The target is a DNA breaking-rejoining protein from Hyphomicrobiales.

Target sequence: MKRSMSRAAVCVLLAWLPSAAGAQKTQTVRFPAGPTGTTIEASVTGDSYADYKLAVRSGQVMRVTLDPETVYFNILPPGSEGEAIFIGSMEGGSFSGTLSMDGIYTIRVYQMGAAADEGRTRGFTIDVGVK

Starting minibinder sequence: SEEEERNERELEEIIAELRRKFGSMHDPRKLYEETKEFFAEKIAAAPEELLPALVALAEKYLERVKKNQ

All structures and binding outcomes described here are computed predictions, and none comes from an experiment.

The first trial swaps binder arginine 19 to methionine, arginine 20 to leucine, phenylalanine 22 to glutamine and arginine 64 to asparagine. In helix 1, Arg19 forms a salt bridge with target Glu91 and a hydrogen bond to the Ile85 backbone, while Arg20 and Phe22 touch target Glu83 and Met90, respectively. Arg64, in helix 3, lies along target Ser89 to Gly92. Against the starting design, which serves as the template until a variant improves on it, the variant is at a predicted disadvantage. It has no reliable docked position, plausibly because several contacts are disturbed at once.

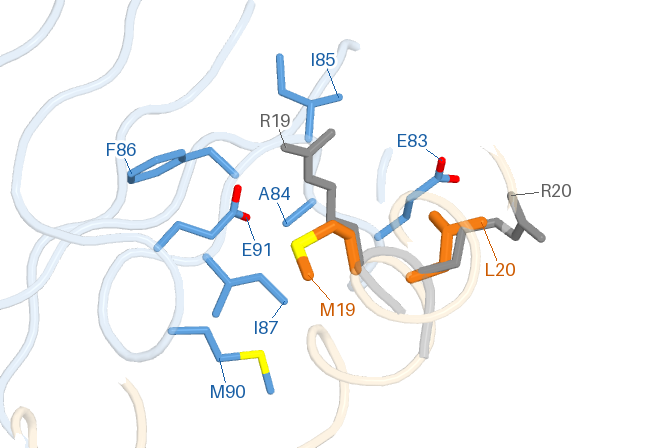
Arginine 19 to methionine and arginine 20 to leucine, overlaid on the template's pose, with old side chains gray, new ones orange, and target residues including Glu83, Ile85 and Glu91 blue. Only one of the repeated predictions is pictured each time, with dashes for its possible hydrogen bonds; only those that persist from model to model count as bonds in the text.

The second trial swaps leucine 18 to glutamine, arginine 19 to proline, aspartate 27 to threonine and leucine 31 to phenylalanine. Both leucines rest against target Met90, Arg19 supplies the salt bridge, and Asp27 grazes target Met112. Modeling suggests that the binder loses affinity. Its placement becomes uncertain; proline may distort helix 1, though its effect is not isolated.

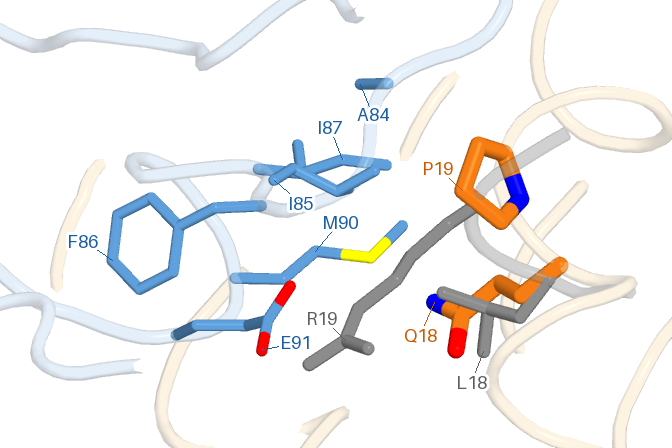
Arginine 19 to proline and leucine 18 to glutamine, overlaid on the template's pose near target Ile85, Met90 and Glu91.

The third trial swaps histidine 26 to arginine and asparagine 68 to alanine. His26, in the loop after helix 1, only brushes target Tyr110 and Met112. Asn68, in helix 3, touches target Tyr72 and hydrogen-bonds to the Ser89 backbone. This binder is predicted to stick far better than the template, and replaces it. Arg26 lies against target Tyr49 and Tyr110 and hydrogen-bonds to Tyr49 and the backbones of Asp47 and Gln111. Ala68 fits against target Tyr72 and Met112. Arginine's reach and flat, hydrogen-donating tip probably suit this patch of rings and carbonyls, although either swap may contribute.

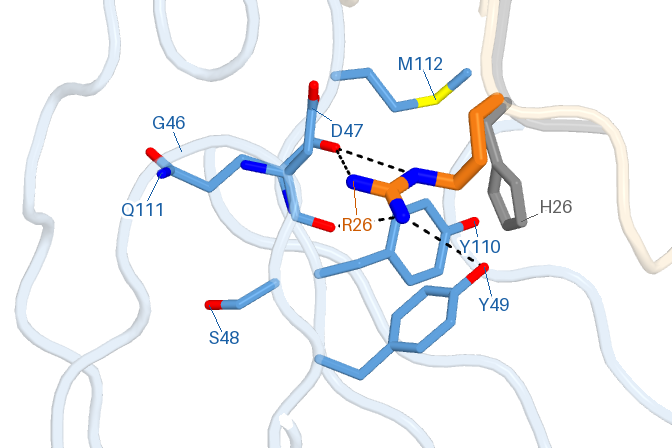
Histidine 26 to arginine, among target Asp47, Tyr49, Tyr110 and Gln111.

The fourth trial swaps asparagine 7 to leucine, glutamate 34 to alanine, tyrosine 61 to methionine and glutamine 69 to isoleucine. Asn7 and Glu34 have no lasting target contact, Tyr61 in helix 3 touches target Met90 and Glu91, and Gln69 shares a backbone hydrogen bond with target Ala114. In predicted binding, the advantage goes to the variant, which becomes the template. The new residues keep the same partners, while binder Phe22 leaves target Met90. These contacts do not explain the gain.

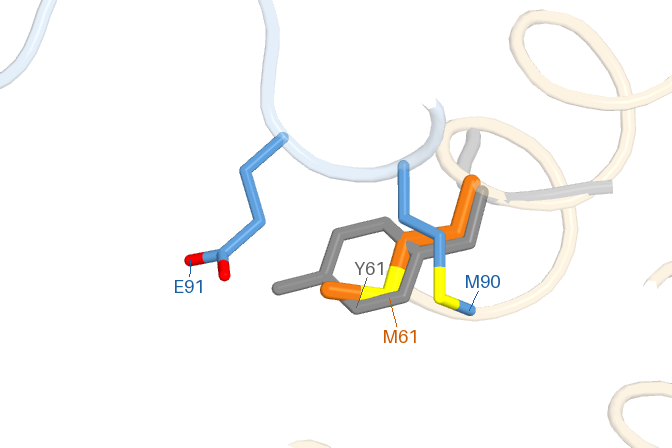
Tyrosine 61 to methionine, beside target Met90 and Glu91.

The fifth trial swaps arginine 19 to lysine and glycine 23 to proline. Arg19 spans target Ile85, Ile87 and Glu91, and the backbone of loop residue Gly23 hydrogen-bonds to target Asn74. Modeling suggests a large loss of affinity. Both replacements keep those contacts, and Pro23 adds target Gly82 and Glu83. Elsewhere in the binder, Arg26 gains contacts while Ser24, Thr35 and Ala68 each lose one. Proline may reshape the loop, or lysine may be an imperfect substitute despite its charge.

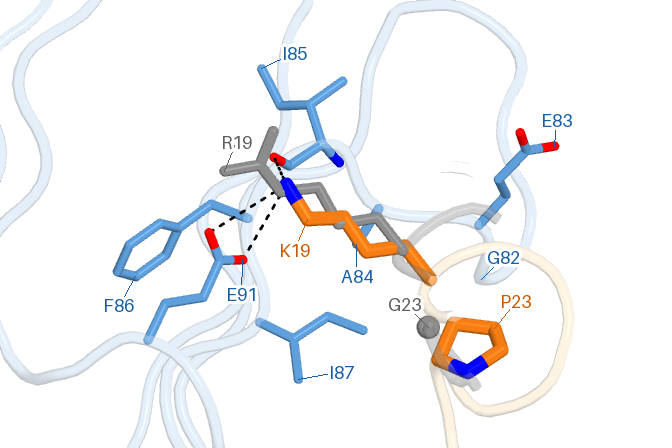
Arginine 19 to lysine and glycine 23 to proline, near target Gly82, Glu83, Ile85 and Glu91.

The sixth trial swaps leucine 31 to isoleucine and lysine 67 to glutamate. Leu31, in helix 2, presses on target Met90, whereas Lys67 skims target Tyr72. The resulting binder is expected to stick worse than the template. Ile31 only grazes target Met90 and Met112, Glu67 stays peripheral, and binder Phe22 returns to Met90. Branching closer to the backbone may spoil the fit at position 31, though the charge reversal could also matter.

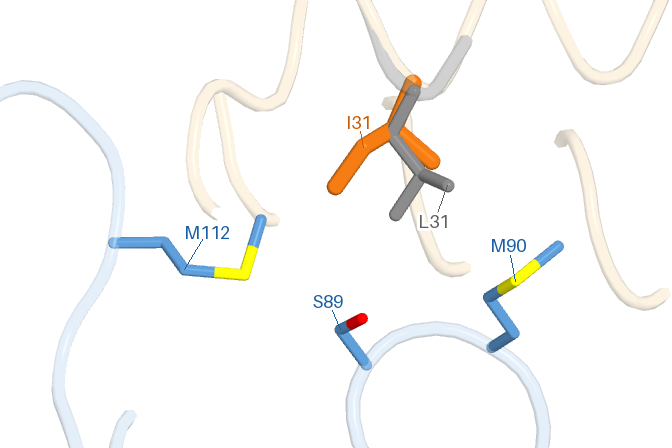
Leucine 31 to isoleucine, beside target Ser89, Met90 and Met112.

The seventh trial swaps arginine 20 to histidine and lysine 67 to methionine. Arg20 leans on target Glu83, and Lys67 is just within reach of target Tyr72. The predicted advantage lies with the template. Both new residues make only glancing contact with those partners. Losing a long, positive side chain beside a glutamate is one plausible cost.

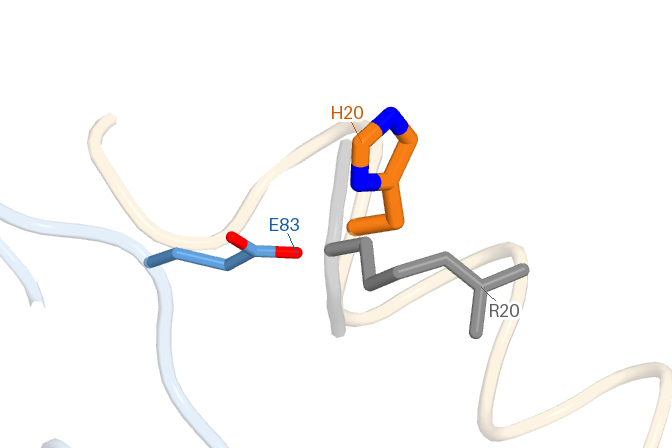
Arginine 20 to histidine, beside target Glu83.

The eighth trial swaps serine 24 to glycine, arginine 26 to phenylalanine, alanine 53 to lysine and isoleucine 69 to alanine. Ser24, Arg26 and Ile69 hydrogen-bond to the target backbone at Gly82, Gln111 and Ala114, respectively. Arg26 also touches target Tyr110, and Ala53 has no regular partner. Modeling suggests that affinity falls sharply. Gly24 and Ala69 bond through their backbones, and Phe26 still meets the tyrosine but loses the hydrogen bond. Ring contact alone seems insufficient here.

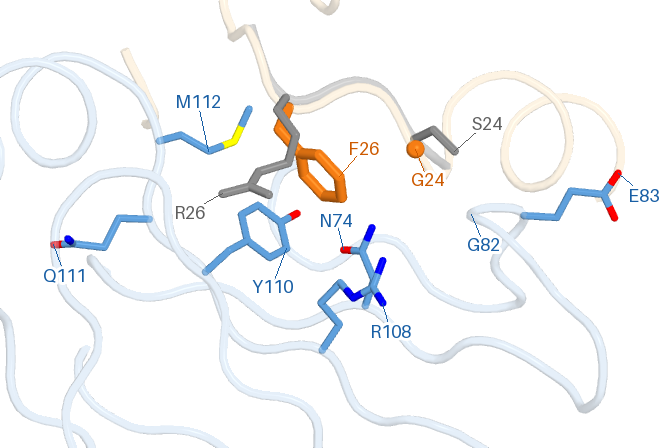
Arginine 26 to phenylalanine and serine 24 to glycine, near target Gly82, Tyr110 and Gln111.

The ninth trial swaps arginine 20 to leucine, serine 24 to aspartate, proline 28 to phenylalanine and methionine 61 to arginine. Arg20 and Ser24 engage target Glu83 and Gly82, Pro28 in helix 2 sits on target Met112 and Gly113, and Met61 meets target Met90 and Glu91. This binder is predicted to stick far worse than the template. No dependable arrangement emerges; crowding at position 28 and a new negative charge near target Glu83 are possible causes.

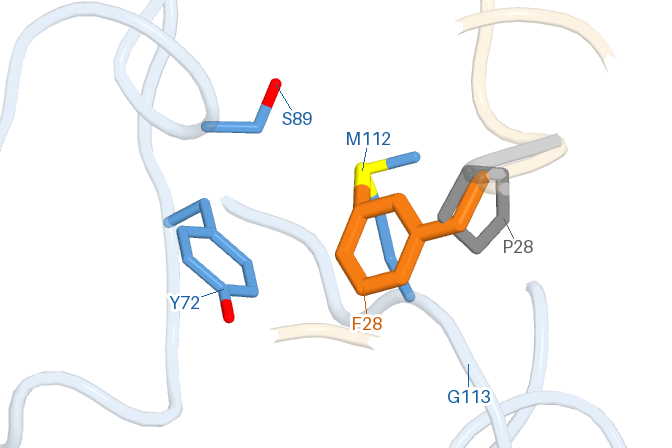
Proline 28 to phenylalanine, near target Tyr72, Met112 and Gly113.

The tenth trial swaps leucine 18 to arginine, phenylalanine 22 to methionine, leucine 31 to glutamate and arginine 64 to aspartate. Phe22 brushes target Ile87, and the other three all touch target Met90. The template holds a large predicted advantage. The variant cannot be placed with confidence, probably because charged groups make poor replacements for leucines around a nonpolar methionine.

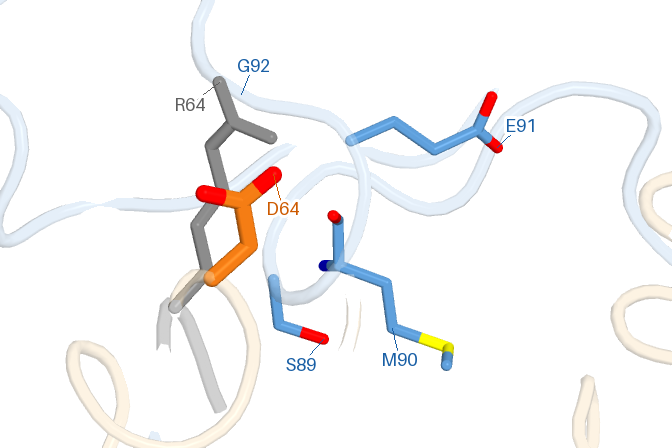
Arginine 64 to aspartate, overlaid on the template's pose along target Ser89 to Gly92.

The eleventh trial swaps leucine 18 to arginine, glycine 23 to arginine, leucine 31 to glutamine and methionine 61 to arginine. Gly23 bonds to target Asn74, while the others surround target Met90. Modeling suggests that the binder loses much of its affinity. The binding geometry is unresolved, but polar groups around that methionine and bulk in the loop are both likely liabilities.

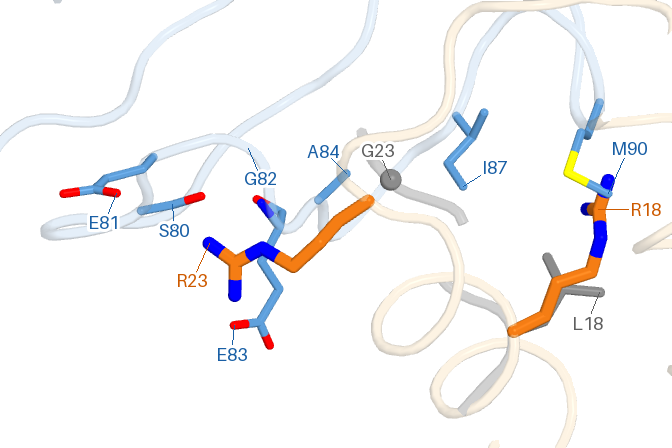
Glycine 23 to arginine and leucine 18 to arginine, overlaid on the template's pose near target Gly82, Glu83 and Met90.

The twelfth trial swaps arginine 26 to serine and isoleucine 69 to alanine. Arg26 engages target Tyr110 and Gln111, and the Ile69 backbone bonds to target Ala114. This binder is expected to stick far worse than the template. Ala69 preserves its bond, whereas Ser26 merely grazes target Met112. Serine appears too short to do arginine's work, although a cost at position 69 cannot be excluded.

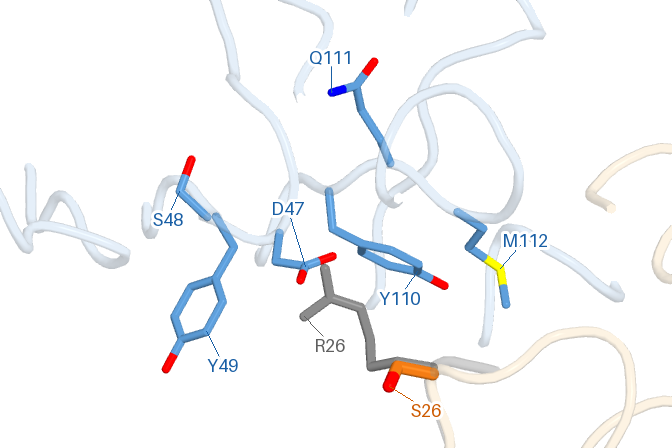
Arginine 26 to serine, among target Tyr49, Tyr110, Gln111 and Met112.

The thirteenth trial swaps leucine 18 to threonine, aspartate 27 to asparagine, arginine 64 to glutamate and valine 65 to methionine. Asp27 skims target Met112; the others touch target Met90, with Arg64 also bonding to its backbone. The computed comparison strongly favors the template. Contact with the methionine persists, but Glu64 loses both the hydrogen bond and its contact with target Glu91, perhaps through charge repulsion. Binder Ser24 and Ala68 also lose contacts while Arg26 gains some, suggesting a shifted fit.

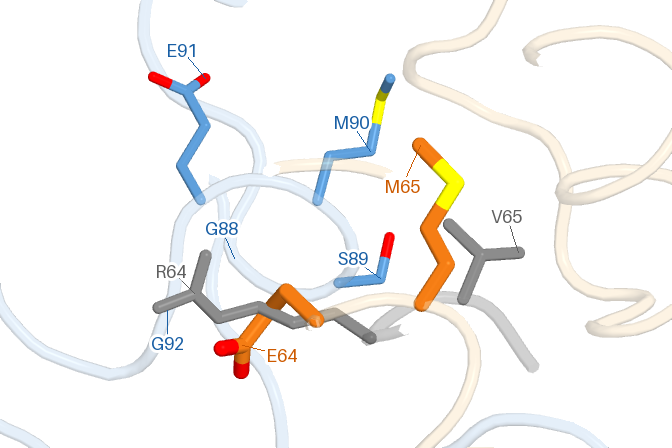
Arginine 64 to glutamate and valine 65 to methionine, along target Gly88 to Gly92.

The fourteenth trial swaps arginine 9 to alanine, threonine 35 to alanine, glutamate 49 to aspartate and leucine 57 to threonine. Only Thr35, in helix 2, consistently touches the target, at Met90. Modeling suggests that the binder gains affinity, and it becomes the template. Ala35 scarcely reaches the methionine, and binder Ser24 loses its hydrogen bond. However, Arg19 adds a backbone bond to target Ala84, and Arg26 regains target Asp47 and Tyr49. The binder may settle differently, but no single swap can be credited.

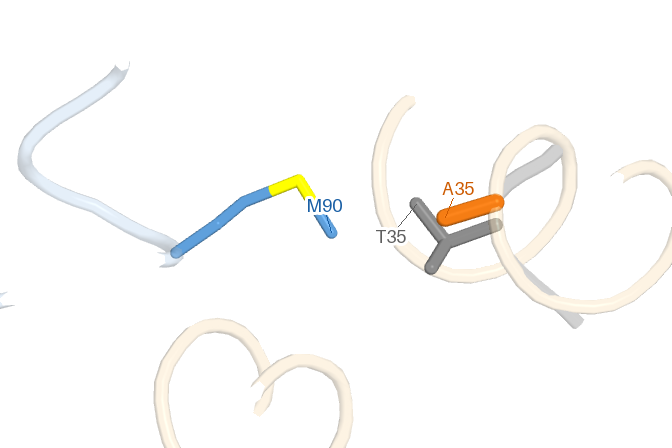
Threonine 35 to alanine, beside target Met90.

The fifteenth trial swaps arginine 19 to threonine and phenylalanine 22 to glutamate. Arg19 engages target Ala84, Ile85, Ile87 and Glu91, and Phe22 lightly touches target Ile87. This binder is predicted to stick far worse than the template. It finds no convincing position, perhaps because threonine cannot form the salt bridge and glutamate brings charge to a nonpolar patch.

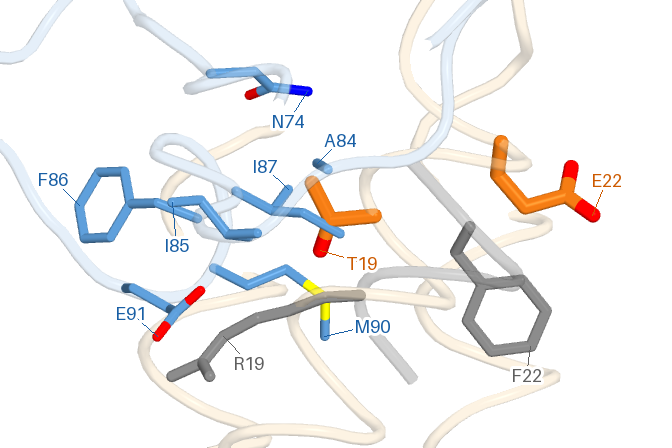
Arginine 19 to threonine and phenylalanine 22 to glutamate, overlaid on the template's pose near target Ile85, Ile87 and Glu91.

The sixteenth trial swaps arginine 19 to phenylalanine and glycine 23 to valine, whose target partners include Glu91 and Asn74, respectively. The predicted advantage goes to the template by a wide margin. The variant's placement is unreliable; a missing salt bridge and a crowded loop could each contribute.

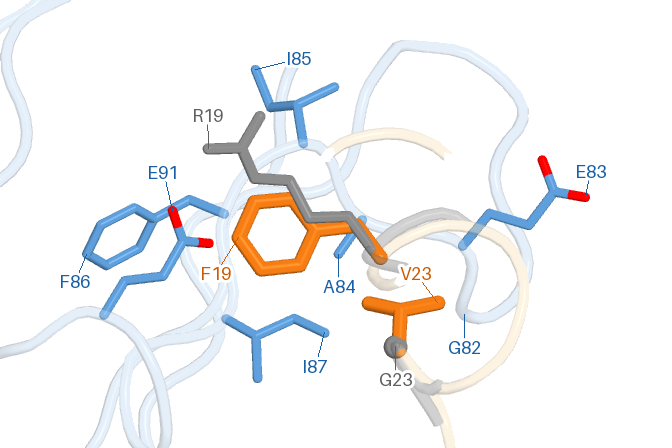
Arginine 19 to phenylalanine and glycine 23 to valine, overlaid on the template's pose near target Gly82, Ile85 and Glu91.

The best design carries the swaps of the third, fourth and fourteenth trials and is predicted to bind far better than the start, with a confidently modeled interface.

Final sequence: SEEEERLEAELEEIIAELRRKFGSMRDPRKLYEAAKEFFAEKIAAAPEDLLPALVATAEKMLERVKKAI

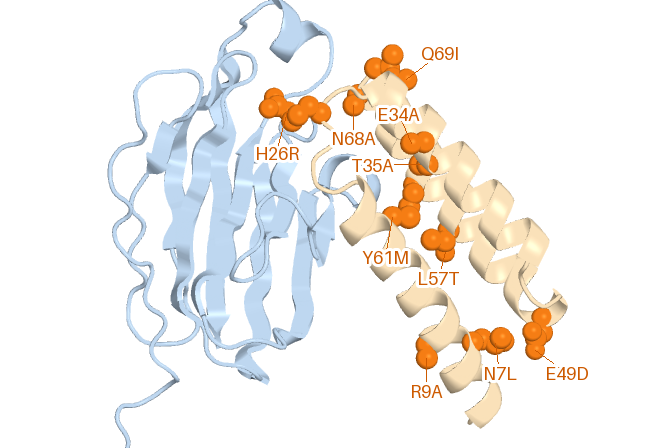
The whole final complex, with the target pale blue, the binder pale orange and side chains that differ from the start as orange spheres.

The predictions favor a binder that surrounds target Met90 with nonpolar side chains, here Leu18, Leu31 and Met61, and anchors itself with arginines. Binder Arg19 pairs with target Glu91 and bonds to the Ile85 backbone, Arg26 reaches target Tyr49, Tyr110 and nearby backbone groups, and Arg64 lies along target Ser89 to Gly92. Compact binder residues complete the fit: Gly23 at target Asn74, Pro28 at target Met112 and Gly113, and Ala68 at target Tyr72 and Met112.

Because every trial combines swaps, these preferences remain inferences. The predictions disfavor replacing those arginines, bringing polar or charged groups into the nonpolar cluster, putting an acidic residue at binder position 64, and adding bulk at binder positions 23 and 28.